# A nanobody against ferrous iron transport protein A

The target is ferrous iron transport protein A from Eubacteriales.

Target sequence: MMAYDEKRGMEMEINLDRLMPGFHGVVTSVNTDEMLRLRLRDFGLVTGTKVTVRYKSPDGGVTALELRGTVVALRTCELRKIRVRLI

Starting nanobody, numbered sequentially along its chain: QVQLVESGGGLVQAGGSLRLSCAASGSTFSIRIVGWYRQAPGKERELVAAINARGGNAYYADSVKGRFTISRDNAKNTVYLQMNSLKPEDTAVYYCAARRIGTRGLYWGQGTQVTVSS

A model of the two together, with the target as the first chain:
């Protein structure tokens, strides 16, 4: 009985490492360790930022994110503690 | 205004397959994303698969990846969930949900029961 409930799961929110090309997302939280969080902040990857996956490497280990008009390549495992709402 | 109607649920033996359909009507050209959720008794509802209205790639939860396939037929305004190699733990009510361009809220269908017996 949760169809009208606006819990996070009802907002189509996923971990950013799972975002694939063809999807856009808005960052809802960044729960990484502090050093990584500060580095991500320098790239503009913070709550509210729109992100798009431009490319994933063949083995899936590197994700190229488009955000704020630039492209940043990150290890996919670094993205698993970042939540995004699919848009 | 968007209406979503799920169909294709039922009882199936473990190892079997079912195909769920989510038919959309109304202002469907504004739908950006469609997802399938499931909710088992006593559990929180979880997103199991999602597809972008314009893209070919899909999201899958780890518990269903490799077994479930989401697809779309734009001419019929219908999204499908092909469920293969079904397990008893896949038993749940499956809900179709959609988001329109520029909105936070989701439109929901009524749900369709899937029961996987051993």
């Amino acid at each position: 009985m949760m169809a009208y409930d606006e819990k996070r799961g009802m907002e189509m929110e996923i971990n950013l490492d799972r975002l694939m090309p063809g999807f856009h997302g808005v960052v809802t939280s960044v729960n990484t360790d502090e050093m990584l969080r500060l580095r991500l902040r320098d790239f503009g990857l913070v709550t509210g930022t729109k992100v798009t996956v431009r490319y994933k490497s063949p083995d899936g280990g590197v994700t190229a994110l488009e955000l704020r008009g630039t492209v940043v390549a990150l290890r996919t495992c670094e993205l698993r503690k970042i939540r995004v709402r699919l848009i | 205004q968007v209406q979503l109607v799920e169909s294709g649920g039922g009882l199936v033996q473990a190892g079997g397959s079912l195909r769920l359909s989510c038919a959309a009507s109304g202002s469907t050209f504004s739908i950006r994303i469609v997802g399938w959720y499931r909710q088992a008794p006593g559990k929180e509802r979880e997103l199991v698969a999602a597809i972008n209205a314009r893209g070919g790639n899909a999201y899958y939860a780890d518990s269903v990846k490799g077994r479930f396939t989401i697809s779309r037929d734009n001419a019929k305004n219908t999204v499908y969930l092909q469920m293969n190699s079904l397990k008893p733990e896949d038993t749940a009510v499956y809900y179709c949900a959609a988001r329109r361009i520029g909105t936070r809220g989701l439109y929901w269908g009524q749900g369709t029961q899937v029961t996987v017996s051993s």

Every structure and every effect on binding described here is computed, not measured.

## The CDR loops and the target's M12 and F23

The first design combines A58W in CDR2 with R104Y in CDR3, and it is predicted to bind far more weakly than the starting nanobody. Binder A58 only grazes the target's M20 and F23, while binder R104 lies near the like-charged target R85. Removing that repulsion looks reasonable, but the variant has no reliable modelled placement, so neither aromatic ring can be singled out as the cause. Both mutations are dropped.

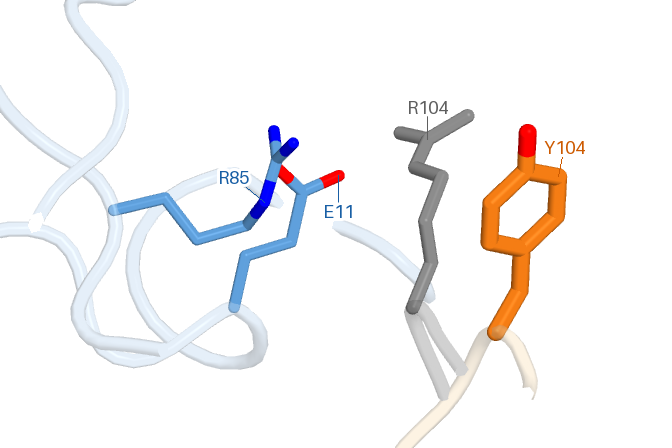
R104Y near target E11 and R85, overlaid on the earlier pose, with the old side chain gray, the new one orange and target residues blue. In every panel, a dashed line is a polar contact in that particular model; a bond that most other predictions lack is treated as absent in the text.

With I33V and V34T in CDR1, predicted binding is stronger. Binder I33 rests against the target's M12, F23 and L86, whereas the shorter valine retains only M12. Position 34 gives up a faint contact with that methionine. Elsewhere, the backbone of binder Y60 gains a hydrogen bond to target R18, so the smaller side chain may let the nanobody settle differently. This design becomes the parent sequence.

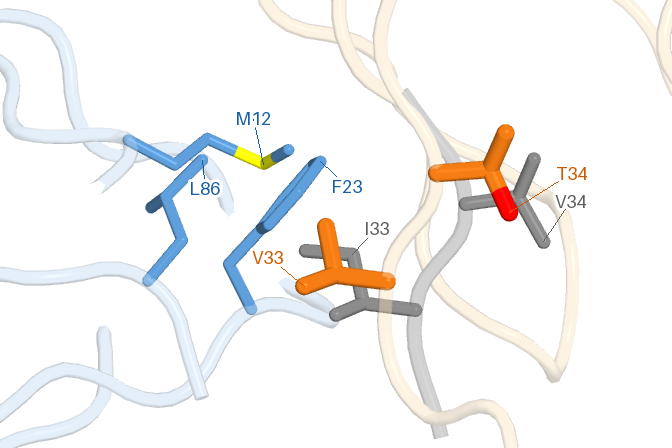
I33V and V34T with target M12, F23 and L86.

Next come N57S and A58T in CDR2, a pair that outperforms the parent sequence in silico. Serine preserves the asparagine's hydrogen bond to the backbone of target P21 and also nestles against target G22 and F23. A shorter polar side chain plausibly draws the loop closer. Binder T58, like the alanine, only brushes target M20 and F23, while binder L106 picks up contact with target E11. Both mutations are carried forward, with the credit undivided.

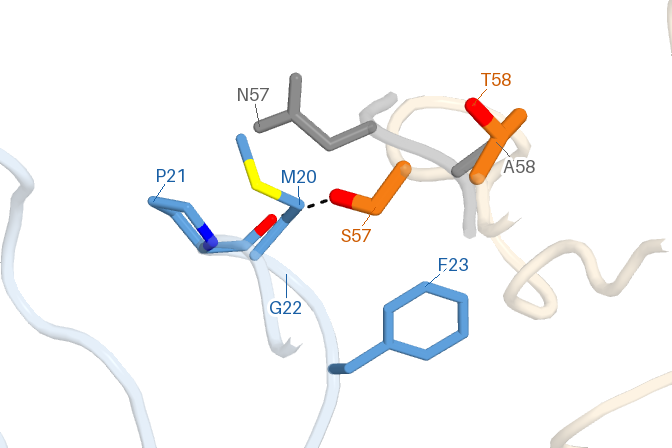
N57S and A58T beside target M20, P21, G22 and F23.

T34I in CDR1 together with Y59R in CDR2 gives a much poorer predicted binder. In the parent sequence, T34 is marginal to the interface, but Y59 lies against the target's I14 and R18. Arginine would replace that aromatic surface with a positive charge beside another positive charge. This is a plausible cause, although no dependable complex emerges to confirm it. The pair is discarded.

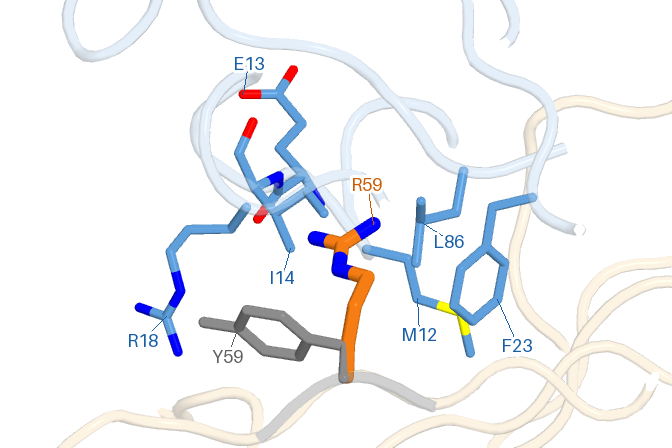
Y59R overlaid on the earlier pose, with nearby target residues including I14, R18 and F23.

## CDR2 and the flanks of CDR3

The single CDR2 mutation I51L is predicted to be harmful. Isoleucine and leucine both make only glancing contact with target F23, so the contacts do not explain the loss. Moving the side chain's branch point may disturb the support beneath the loop. The parent sequence keeps I51.

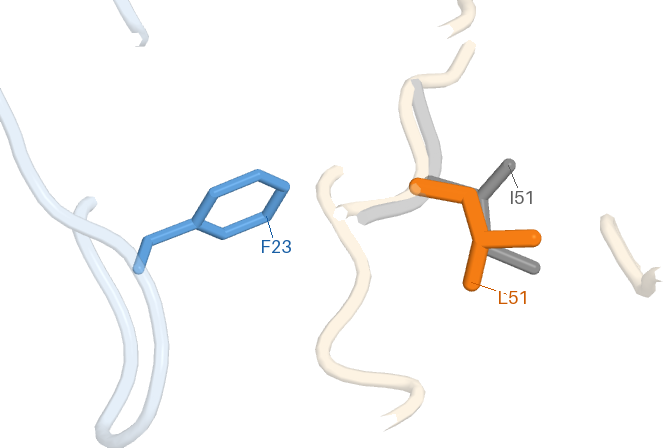
I51L near target F23.

G55S, also in CDR2, is predicted to bind more tightly. The glycine has no lasting contact with the target, whereas serine sits against target G22 and hydrogen-bonds to its backbone. Binder N52 loses its own bond to that backbone, while binder R32 gains contact with target I87 and binder V33 with target F23. A small hydroxyl-bearing residue seems to reach the exposed main chain in a way that also seats CDR1 better. S55 joins the parent sequence.

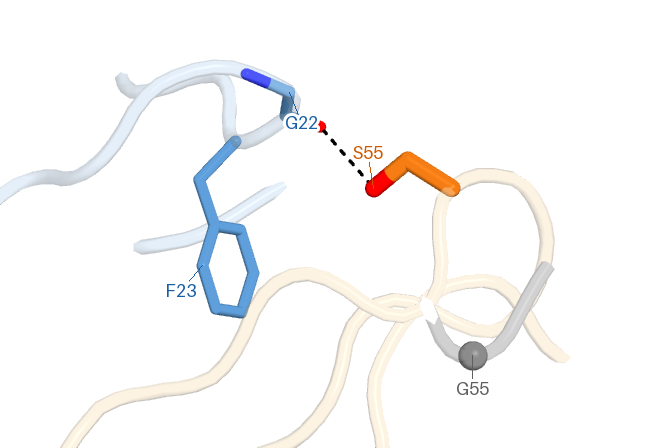
G55S with target G22 and F23, the old binder overlaid on the new pose.

At the base of CDR3, A97L underperforms severely in silico. The alanine just reaches target M12, and with leucine the complex can no longer be modelled with confidence. A light contact need not mean spare room: the larger side chain may crowd the methionine or neighbouring binder residues. Alanine stays.

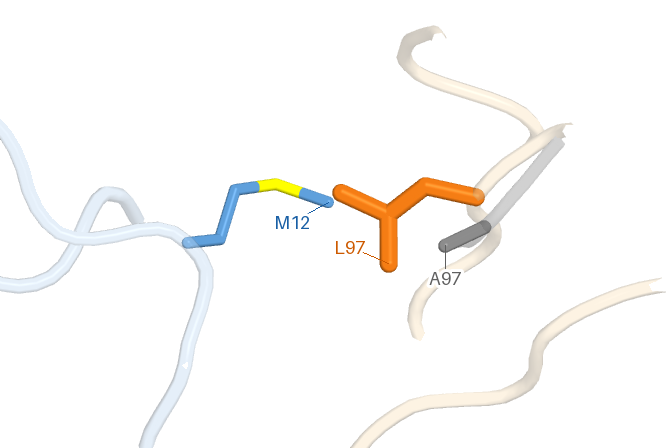
A97L near target M12, overlaid on the earlier pose.

Pairing Y59R with G105F in CDR3 makes predicted binding far weaker. The mutations remove the tyrosine that covers target I14 and R18, along with a glycine whose backbone hydrogen-bonds to target Y4. No trustworthy pose results, and the pair is set aside. Both designs containing R59 fare badly, which casts suspicion on the arginine without isolating its effect.

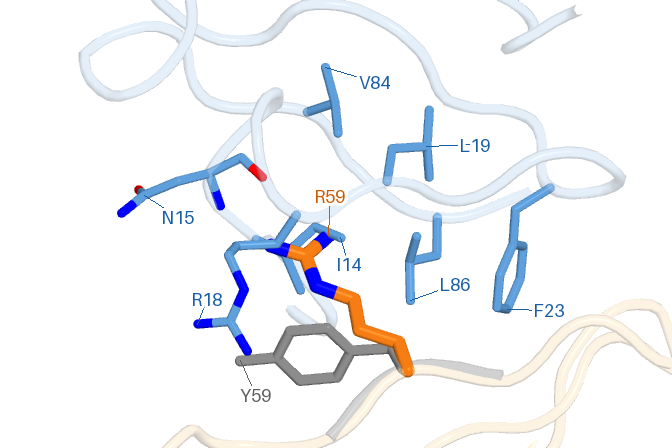
Y59R overlaid on the earlier pose, among target residues including I14, R18, L19 and F23.

## The target's M20–F23 stretch and Y4

S57H in CDR2 yields a far poorer predicted binder. Histidine still lies against target G22 and F23, but the serine's hydrogen bond to the backbone of target P21 disappears. The ring is probably too large to place a donor where the hydroxyl sits, and surface contact alone does not seem to compensate. Serine is retained.

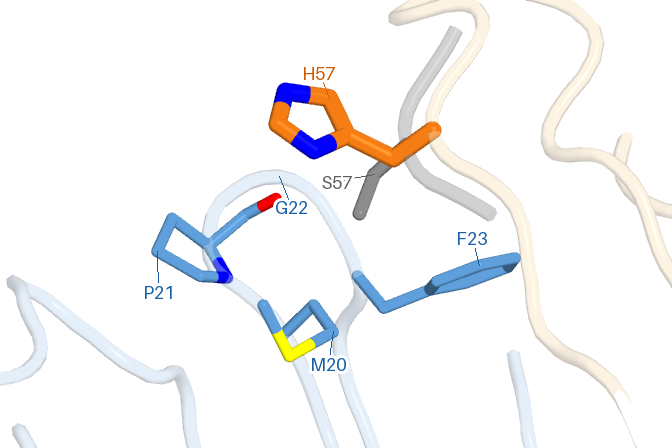
S57H beside target M20, P21, G22 and F23.

One position along, T58I is predicted to be very harmful. Both side chains merely skim target M20 and F23, leaving the size of the effect unexplained by contacts. Isoleucine adds bulk and removes a hydroxyl, either of which could alter how CDR2 sits. The parent sequence keeps its threonine.

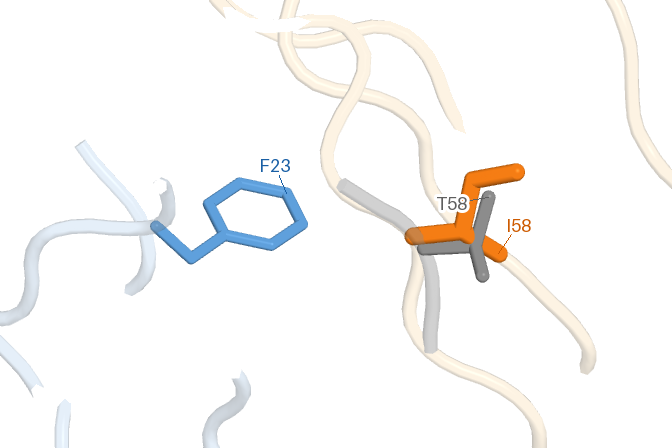
T58I near target F23.

The CDR3 mutation G105K is predicted to be harmless, with binding about level with that of the parent sequence. The glycine's backbone hydrogen bond to target Y4 is lost, and lysine forms no persistent contact in its place. That bond therefore appears dispensable. Since the mutation brings no advantage, it is not adopted.

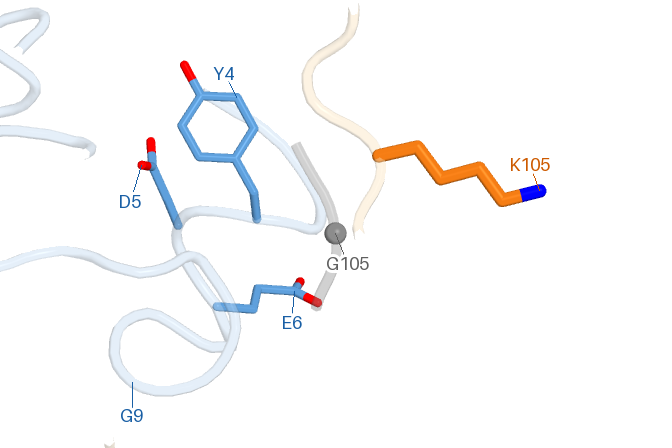
G105K with target Y4, D5, E6 and G9.

Combining N52S in CDR2 with T103E in CDR3 leaves predicted binding essentially unchanged. Serine maintains the asparagine's contact with target F23, and glutamate leans on target Y4, which the threonine scarcely reaches. Meanwhile, binder R32 loses contact with target I87. These changes may offset one another, or each may matter little. Neither mutation is carried forward.

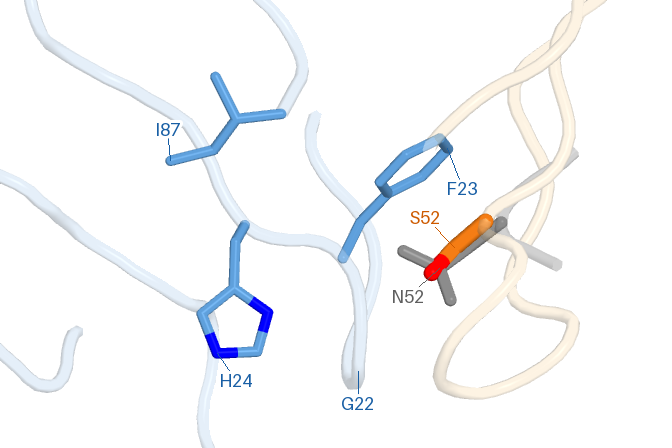
N52S with target G22, F23, H24 and I87.

## CDR1 and its neighbouring loops

A design with V33G and G35R, both in CDR1, is predicted to bind much more weakly. In the parent sequence, V33 now fits against a hydrophobic patch formed by target M12, F23, L86 and I87, and G35 lies at the edge of target M12. Glycine would strip away the valine's contact, while arginine would push a long, charged side chain toward the methionine. Either could account for the lack of a credible pose, and both are rejected.

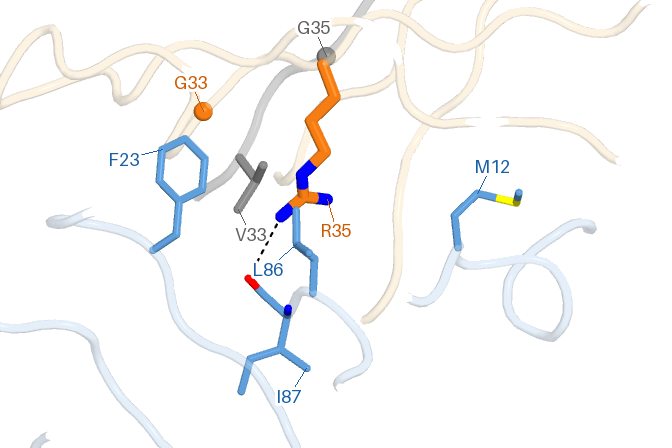
V33G and G35R with target M12, F23, L86 and I87.

V33M in CDR1 with Y107I in CDR3 also underperforms heavily in silico. Methionine is hydrophobic, but it is longer and more flexible than valine and may fit the same patch poorly. Isoleucine removes the aromatic ring that binder Y107 sets against target Y4. The predicted placement is too uncertain to show which matters more, so the parent sequence stands.

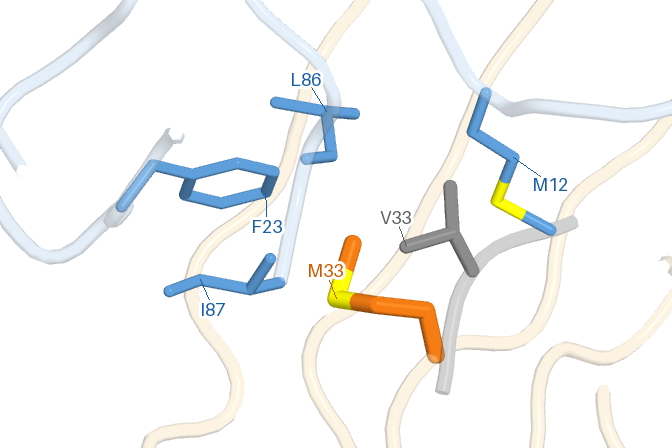
V33M with target M12, F23, L86 and I87.

When T34V in CDR1 accompanies S57G in CDR2, predicted binding is weaker. Position 34 stays in faint contact with target M12. Glycine at 57, however, loses the hydrogen bond to target P21 and keeps only a slight touch on target P21, G22 and F23. The missing serine side chain is the likelier cause, though the pairing prevents certainty. Neither mutation is kept.

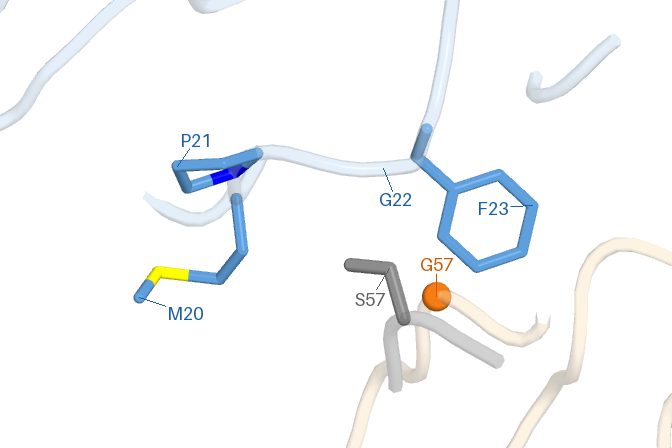
S57G beside target M20, P21, G22 and F23.

S57N in CDR2 plus G105R in CDR3 makes a much poorer predicted binder. Asparagine hydrogen-bonds to the backbones of target P21 and G22, while arginine loses the bond to target Y4. Binder Y37 gains contact with target E11, but binder V33 comes away from target F23 and L86, and binder S55 no longer rests against target G22. Since lysine is tolerated at 105, the larger residue at 57 is the more probable culprit, perhaps buying an extra bond at the expense of close fit. The pair is dropped.

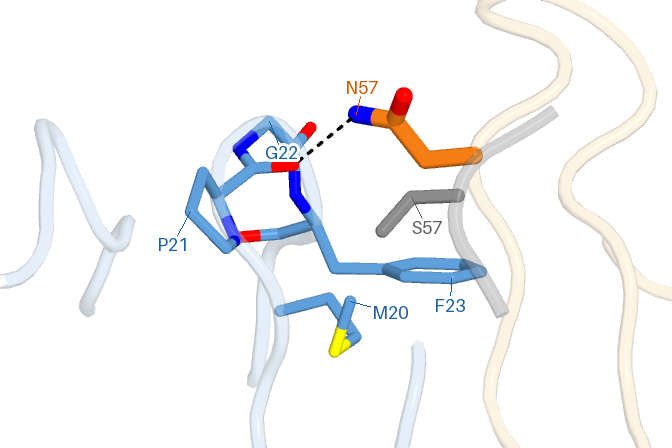
S57N beside target M20, P21, G22 and F23.

G35R in CDR1 with Y59F in CDR2 is predicted to bind far more weakly, and it is not retained. No convincing complex forms. Phenylalanine preserves the ring that meets target I14 and R18, whereas arginine is a drastic replacement for a glycine next to target M12. Both designs containing R35 lose their pose, which suggests crowding there, although a role for the tyrosine's hydroxyl cannot be excluded.

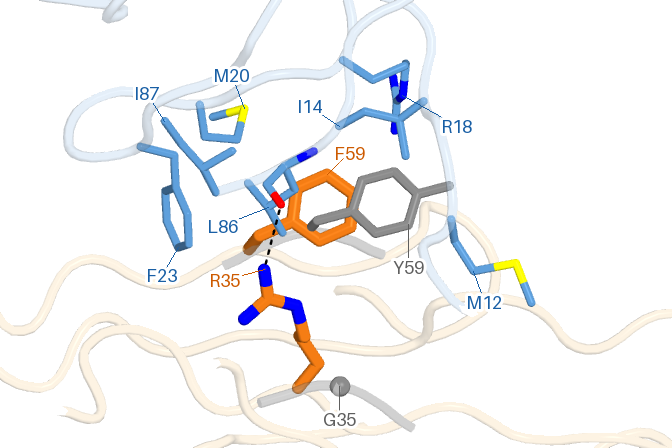
Y59F and G35R with target residues including M12, I14, R18 and F23.

## The interface as a whole

The best design carries I33V, V34T, G55S, N57S and A58T. It is predicted to bind far more tightly than the starting nanobody, with a confidently modelled interface.

Final sequence: QVQLVESGGGLVQAGGSLRLSCAASGSTFSIRVTGWYRQAPGKERELVAAINARSGSTYYADSVKGRFTISRDNAKNTVYLQMNSLKPEDTAVYYCAARRIGTRGLYWGQGTQVTVSS

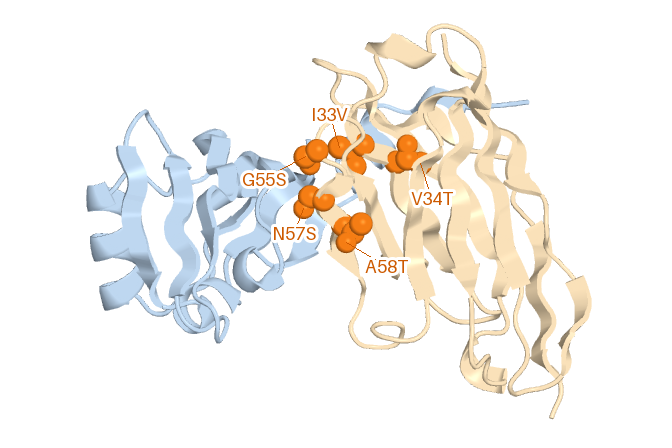
The final complex, with the target pale blue, the binder pale orange and side chains that differ from the start shown as orange spheres.

The predictions favor a compact hydrophobic residue at binder position 33, with valine meeting the target's M12, F23, L86 and I87. Binder Y37, L47 and L106 also surround target M12, and Y37 hydrogen-bonds to its backbone. Nearby positions 35 and 97 appear best left small.

Along the target's P21–F23 stretch, the predictions favor short hydrogen-bonding side chains: serine at binder positions 55 and 57, supported by I51 and T58. Binder Y59 covers target I14 and R18, and binder D62 forms a salt bridge with that arginine. In CDR3, R99 bonds to the backbones of target E11 and L86, and Y107 meets target Y4. The best design retains all of these, though their individual contributions are untested. Binder positions 52, 103 and 105 show some tolerance.

The changes to avoid, on these predictions, are added bulk beside target M12, a larger residue or glycine at binder position 57, large hydrophobic residues at 58, leucine at 51 and probably a positive charge at 59. Overall, the modelled target favors small side chains that fit closely and reach its backbone.